# Nanobody mutations against a Micromonospora flavin reductase

Target, flavin reductase: MIARPRPHLPMRPAWLCRNCAAPWPCGPAQLALAAEFYGHSIALAFYLAASMQEAIDDAYGLGLCPDLPALHARFLGWLSLARRSHR

Starting nanobody, numbered sequentially: QVQLVESGGGSVQPGESLRLSCQASGRSISLFAMAWYRQAPGKQRELVARITSDGRTDYGDSAWGRFTISRDNTRNTVYLQMTSLNVEDTAVYYCNGQELTASSGDLAEQYWGRGTQVTVSS

This is the structural model for those sequences.
């Protein structure tokens, strides 16, 4: 039996969650990523930073001028909260 | 401002078909990605179907092979053709519009309809 794909993946170039339409990473995506990268918080931070760079590149490719501090907060800002609630 | 109004929902028996329509007003949706989402009682909202401005489609796992999304930009309307309906398809179906933007940390502005009820029961 083939395992189901993760349902809370981003749709590019809008970076909305495919499944729930919330801005990615949505709440369920954050929970899934925290579980997947348990014990590997540096790898998670790199993964999210790379995802953020892809979103920035997508926006520039469309001729948009994205708010970089806001995207940083969106993609990476939840990691400090996740560490606090885990520890 | 964009308003989305769904229609075509109702009660049907398993195996039957329904066609949902989503009429947009206020502005043209020709440059939007459009989607149908659904939410059954006690479940999380899920993607049914999505269609890009240039016509590429994506379907949720539960809809694959049975449902077809289409758009008519001249009528400012999106459709969902549902066939081979079963009781698990019972839900409120929502029309969703996605407009690309960069006004903040959001990369899209979204518009939602109020939903239309689809009930499949024998």
């Amino acid at each position: 039996m083939i395992a189901r794909p993760r349902p809370h993946l981003p749709m590019r170039p809008a970076w909305l969650c495919r499944n729930c339409a919330a801005p990615w990473p949505c709440g369920p995506a954050q929970l899934a990523l925290a579980a997947e990268f348990y014990g590997h918080s540096i790898a998670l931070a790199f993964y999210l930073a790379a995802s953020m760079q892809e979103a920035i590149d997508d926006a520039y490719g469309l001729g948009l001028c994205p708010d970089l501090p806001a995207l940083h907060a969106r993609f990476l800002g939840w990691l400090s909260l996740a560490r606090r609630s885990h520890r | 401002q964009v308003q989305l109004v769904e229609s075509g929902g109702g009660s049907v028996q398993p195996g039957e078909s329904l066609r949902l329509s989503c009429q947009a007003s206020g502005r043209s949706i020709s440059l939007f990605a459009m989607a149908w989402y659904r939410q059954a009682p006690g479940k999380q909202r899920e993607l049914v179907a999505r269609i890009t401005s240039d016509g590429r489609t994506d379907y949720g796992d539960s809809a694959w092979g049975r449902f077809t999304i289409s758009r008519d930009n001249t009528r400012n309307t999106v459709y969902l053709q549902m066939t081979s309906l079963n009781v698990e398809d019972t839900a409120v179906y929502y029309c969703n519009g996605q407009e690309l933007t960069a006004s903040s940390g959001d990369l899209a502005e979204q518009y939602w309809g109020r939903g239309t009820q689809v009930t499949v029961s024998s």

All structures and binding outcomes below were computed predictions, not measurements.

## The CDR3 loop

Step 1. Leu100Trp with Glu109Lys vs. the starting design: weaker predicted binding. Trp100 kept leucine's contacts with target Pro13 and Ala14 and added Leu62, while binder residue 109 made no steady contact either way. These contacts did not explain the loss.

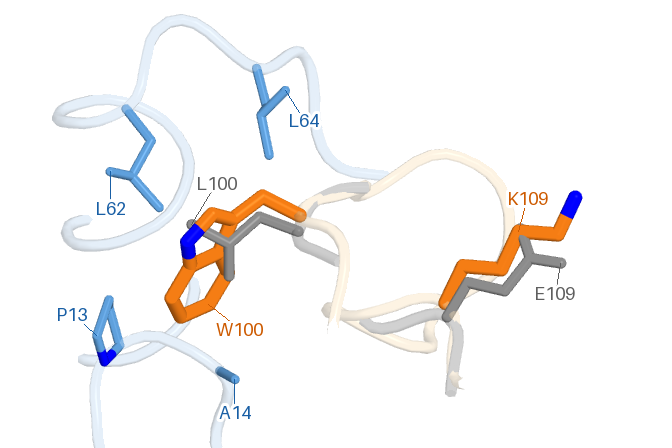
Leu100Trp and Glu109Lys with target Pro13, Ala14 and Leu62 (old side chains gray, new orange, target blue). The close-ups each come from a single predicted structure, whose polar contacts are dashed; a bond that most other predictions lack is treated as absent in the text.

Step 2. The binder carrying Tyr59Ala, Asp106Glu and Leu107Gly was predicted to greatly underperform the starting design, and could not be placed reliably. Binder Tyr59 had hydrogen-bonded through its backbone to target Arg18, and binder Asp106 had made only glancing contact. Glycine removed a side chain that had rested against target Ala14, Trp15 and Leu71, a plausible cost.

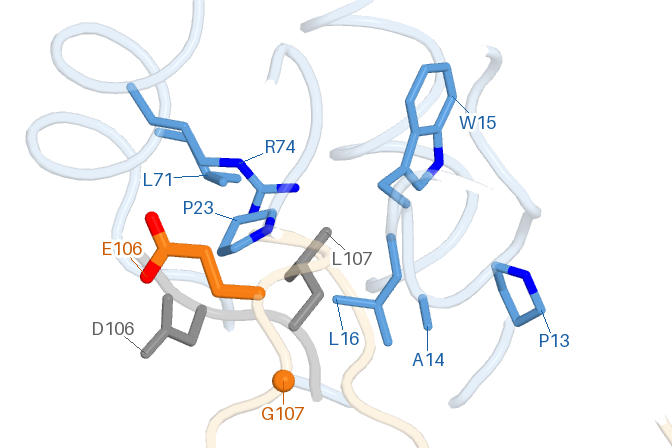
Leu107Gly and Asp106Glu laid onto the earlier pose, with target Ala14, Trp15 and Leu71.

Step 3. With Gln98Glu and Ser104Gly, binding would probably be improved, the prediction indicated. Glu98 still lay against target Leu16 and added Ala14; Gly104, like serine, only grazed target Asp67 and Ala70. Extra packing or a more flexible loop may have helped. This became the current lead.

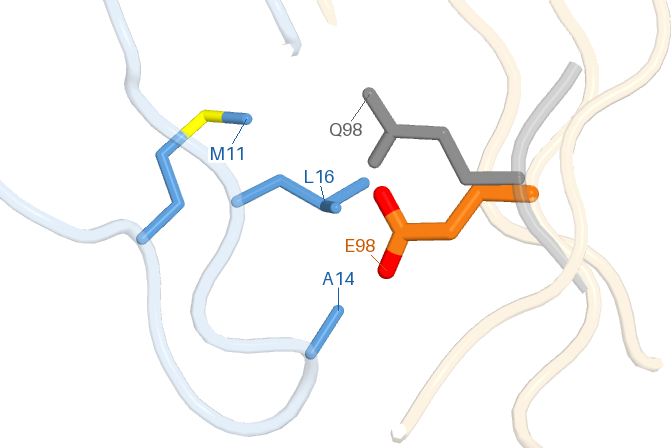
Gln98Glu with target Met11, Ala14 and Leu16.

Step 4. Predicted affinity after Gly105Glu and Leu107Val: sharply reduced, with no dependable complex. The Gly105 backbone had hydrogen-bonded to target Arg74, and binder Leu107 had met target Trp15, Ala55 and Leu71. Valine may have been too short, or glutamate may have unsettled the loop.

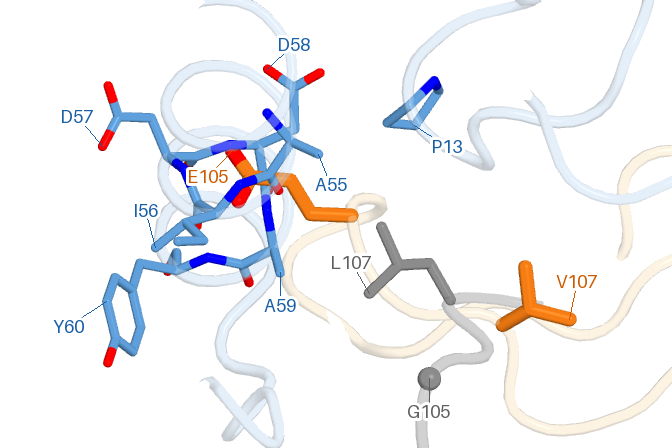
Leu107Val and Gly105Glu laid onto the earlier pose, with target Pro13, Ala55 and Ala59.

Step 5. Tyr59Leu with Gly105Leu vs. the current lead: far weaker predicted binding, with placement uncertain. The original residues had made backbone hydrogen bonds to target Arg18 and Arg74, respectively. Leucine could in principle keep both, so the cause was unclear.

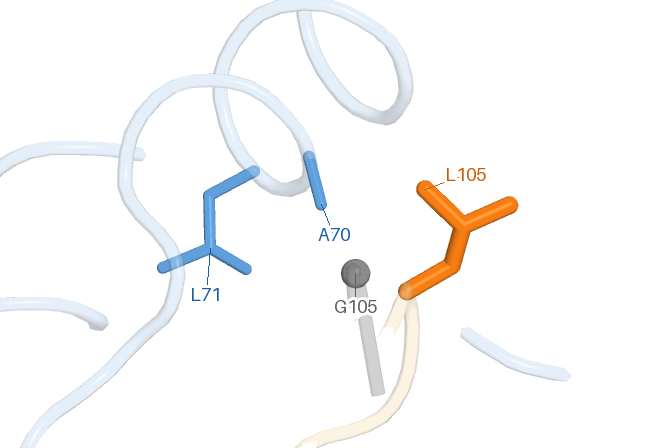
Gly105Leu with target Ala70 and Leu71.

Step 6. The binder carrying Leu100Trp, Thr101Val and Glu109Lys outperformed the current lead in predicted binding and replaced it. Trp100 kept target Pro13 and Leu62 but lost Ala14, Val101 still only brushed target Leu64, and Lys109 had no steady partner. Binder Arg50 gained a hydrogen bond to the target Arg12 backbone, binder Leu107 traded target Trp15 for Ala14, and binder Glu98 lost target Ala14. Two of these mutations had fared worse in step 1, suggesting that Val101 or the step 3 background mattered.

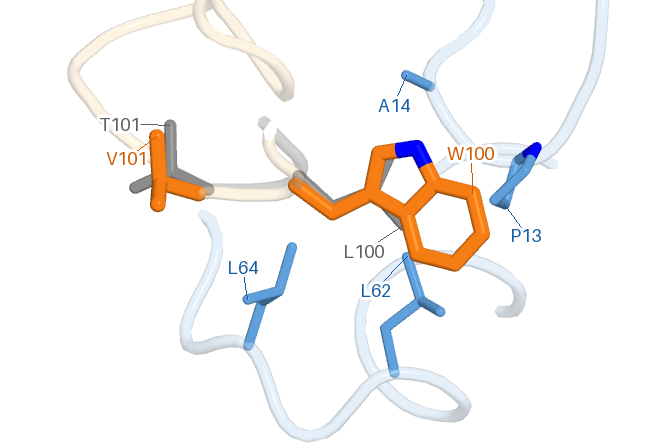
Leu100Trp and Thr101Val with target Pro13, Leu62 and Leu64.

Step 7. With Asp106Tyr and Leu107Phe, binding was expected to be badly compromised. Tyr106 settled against target Pro23, and Phe107 added target Trp15, Ala55, Ala59 and Leu64 to leucine's contacts. Binder Tyr37 gained target Ala21, but binder Arg50 lost its bond to target Arg12. The bulky rings may have shifted the binder; broader contact did not mean a better fit.

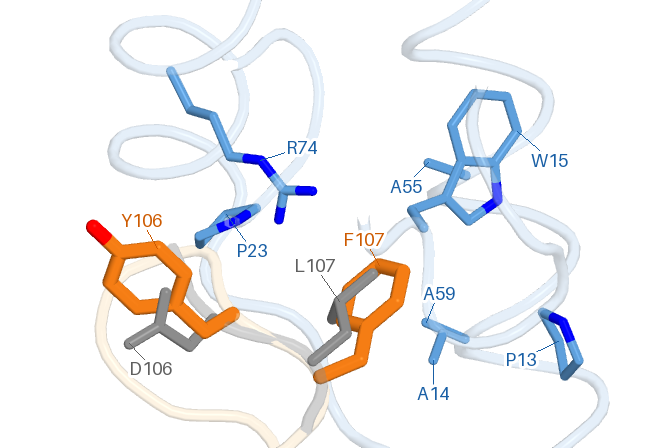
Leu107Phe and Asp106Tyr with target Trp15, Pro23, Ala55 and Ala59.

## CDR2 and the middle of CDR3

Step 8. Predicted affinity after Asp58Trp, Ala102Gln and Gly105Tyr: greatly reduced, without a reliable binding position. Tryptophan could not keep aspartate's salt bridge to target Arg18. Larger residues also replaced the alanine against target Leu64 and the glycine bonded to target Arg74, so crowding was another possible cause.

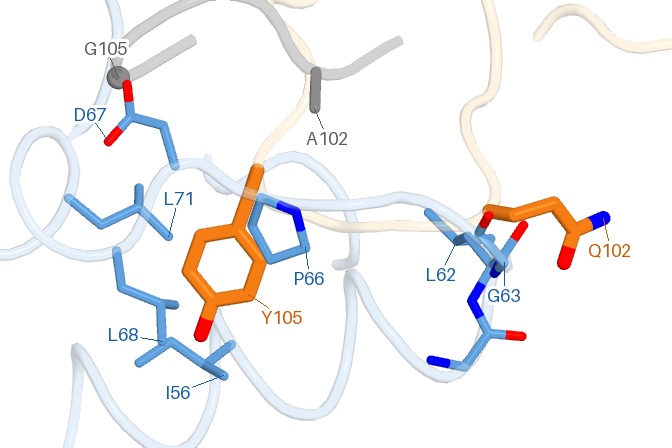
Gly105Tyr and Ala102Gln laid onto the earlier pose, with target Leu62, Asp67 and Leu71.

Step 9. Gly105Met with Asp106Asn vs. the current lead: stronger predicted binding. Met105 preserved the backbone hydrogen bond to target Arg74 and added packing against target Pro23, Ala70 and Arg74. Asn106, like aspartate, only skimmed target Pro23 and Arg74, while binder Tyr37 gained contact with target Ala21. Flexible, nonpolar methionine plausibly suited this surface, though removing the neighboring charge may also have helped. Both mutations were carried forward.

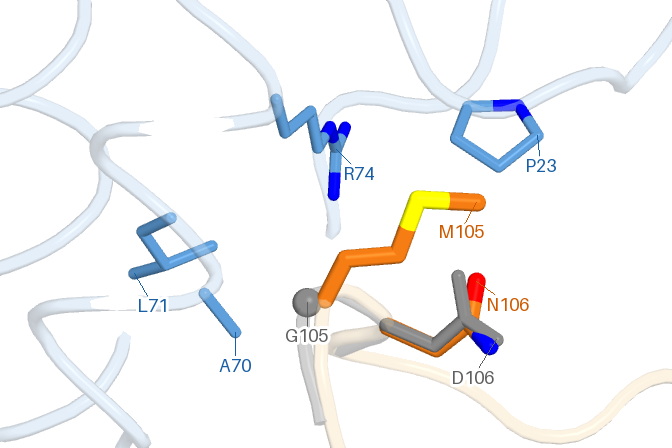
Gly105Met and Asp106Asn with target Pro23, Ala70 and Arg74.

Step 10. The binder carrying Trp100Ile and Ala108Ile fell far short of the current lead in predicted binding, and its placement was uncertain. The ring against target Pro13 and Leu62 was gone. Binder Ala108 had only grazed target Ala14 and Leu16, but may have lacked room for a branched replacement.

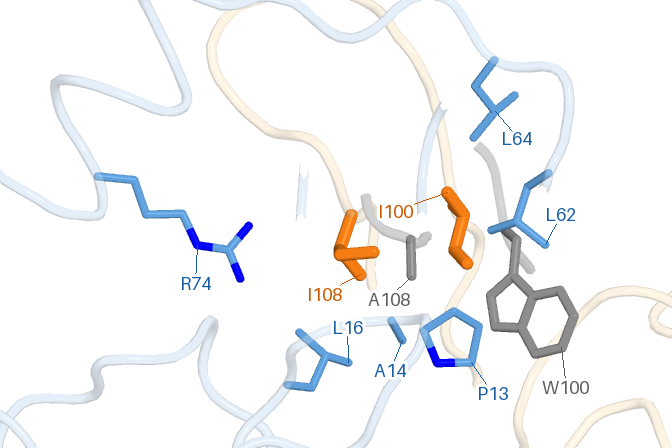
Trp100Ile and Ala108Ile with target Pro13, Ala14, Leu16 and Leu62.

Step 11. With Asp58Asn and Gly104Arg, binding was expected to suffer severely, and no trustworthy complex emerged. Asparagine kept aspartate's size but not the charge that had paired with target Arg18. Arginine also added bulk where glycine had lightly touched target Asp67 and Ala70. Either could have been responsible.

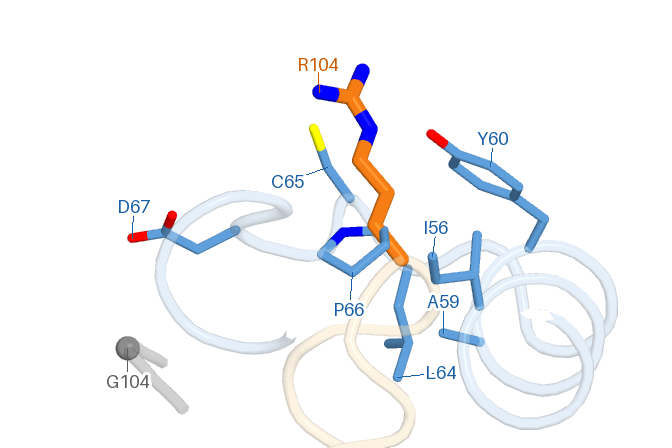
Gly104Arg laid onto the earlier pose, with target Leu64, Pro66 and Asp67.

## Contacts along the target's loops

Step 12. Predicted affinity after Tyr59Asn and Gln110Met: reduced. Asn59 retained the backbone hydrogen bond to target Arg18. Met110 still leaned on target Leu16 but, lacking an amide, lost the hydrogen bond to the target Ala21 backbone, the likelier cause.

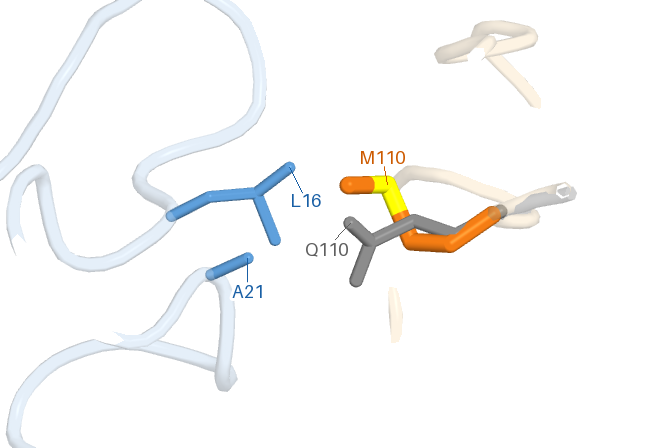
Gln110Met with target Leu16 and Ala21.

Step 13. Arg50Asn with Gly104Asp vs. the current lead: much weaker predicted binding, with no settled arrangement. Asparagine was probably too short to lie along target Met11 and reach the Arg12 backbone as arginine had. Binder Asp104 may also have been repelled by target Asp67.

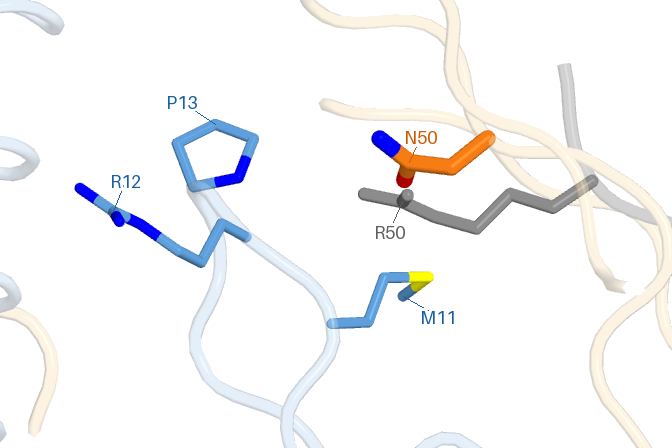
Arg50Asn with target Met11, Arg12 and Pro13.

Step 14. The binder carrying Arg50Tyr, Trp100Gln and Val101Ile greatly underperformed the current lead in modelled binding, and could not be positioned reliably. Valine had made little contact, so likelier costs were losing arginine's hold on target Met11 and Arg12, or offering polar glutamine to nonpolar target Pro13 and Leu62.

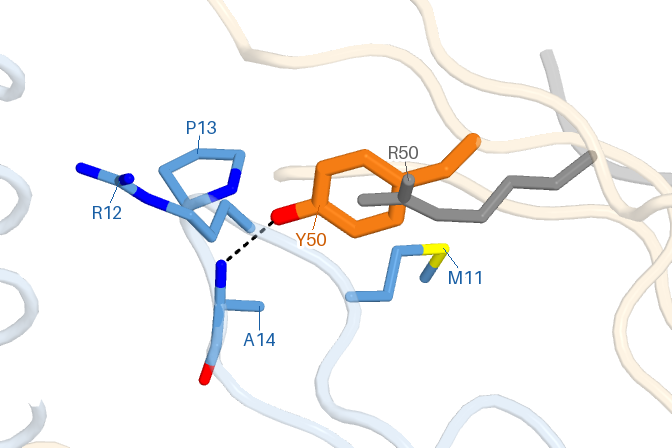
Arg50Tyr with target Met11, Arg12 and Pro13.

Step 15. With Tyr59Gln, Ala102Tyr and Met105Glu, binding was expected to be heavily compromised, and the complex was uncertain. Tyr102 may have crowded target Leu64, while Glu105 put a charge where methionine had met target Pro23 and Ala70. Whether binder residue 59 kept its bond to target Arg18 was unknown.

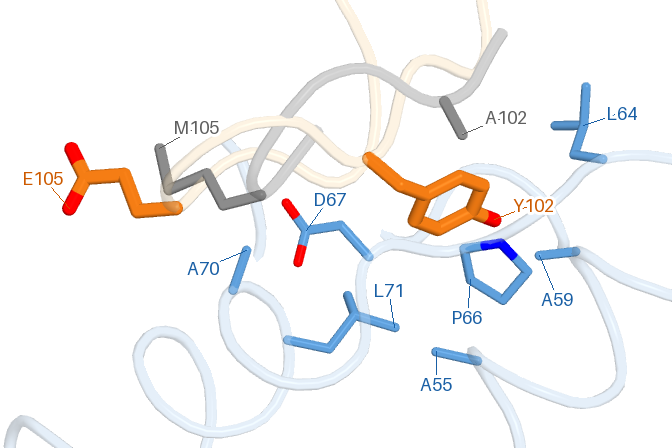
Ala102Tyr and Met105Glu with target Leu64, Asp67 and Ala70.

Step 16. Predicted affinity after Glu98Trp and Ala108Ile: steeply reduced, with no credible placement. Both enlarged residues beside target Leu16, suggesting crowding. Ala108Ile had also featured in the step 10 loss, but was never tried alone.

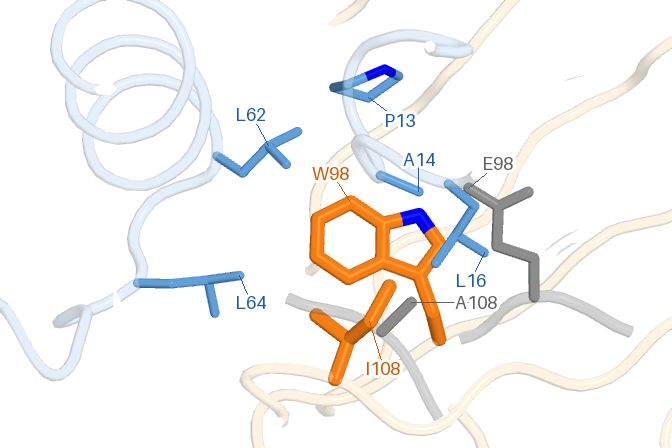
Glu98Trp and Ala108Ile with target Pro13, Ala14 and Leu16.

## The whole interface

The best design came from step 9 and was predicted to bind far better than the start, in a confidently modelled complex. It carried Gln98Glu, Leu100Trp, Thr101Val, Ser104Gly, Gly105Met, Asp106Asn and Glu109Lys.

Final sequence: QVQLVESGGGSVQPGESLRLSCQASGRSISLFAMAWYRQAPGKQRELVARITSDGRTDYGDSAWGRFTISRDNTRNTVYLQMTSLNVEDTAVYYCNGEEWVASGMNLAKQYWGRGTQVTVSS

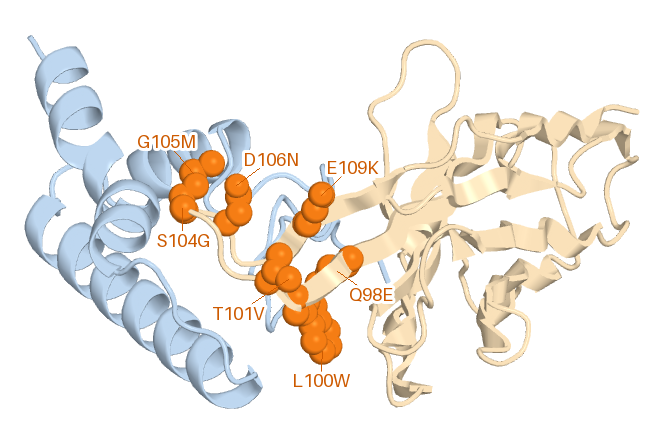
The final complex, target pale blue and binder pale orange, with side chains that differ from the start as orange spheres.

Although no mutation was tested alone, the predictions favored a binder that kept its polar anchors: acidic Asp58 opposite target Arg18, and the hydrogen-bond donors Arg45, Arg50 and Gln110 reaching the target backbone at Cys20, Arg12 and Ala21. Binder Tyr59 added a backbone bond, while Tyr37, Leu47, Glu98 and Trp112 supplied packing.

In CDR3, they favored nonpolar side chains of fitting size: tryptophan at 100, alongside Val101, against target Pro13 and Leu62; small alanine at 102 against target Leu64; flexible methionine at 105 against target Pro23, Ala70 and Arg74; and leucine at 107 against target Ala14 and Leu71. They disfavored combinations that removed polar anchors, replaced Tyr59, put bulk at 98, 102 or 108, charged 104, resized 107, or placed glutamate, leucine or tyrosine at 105.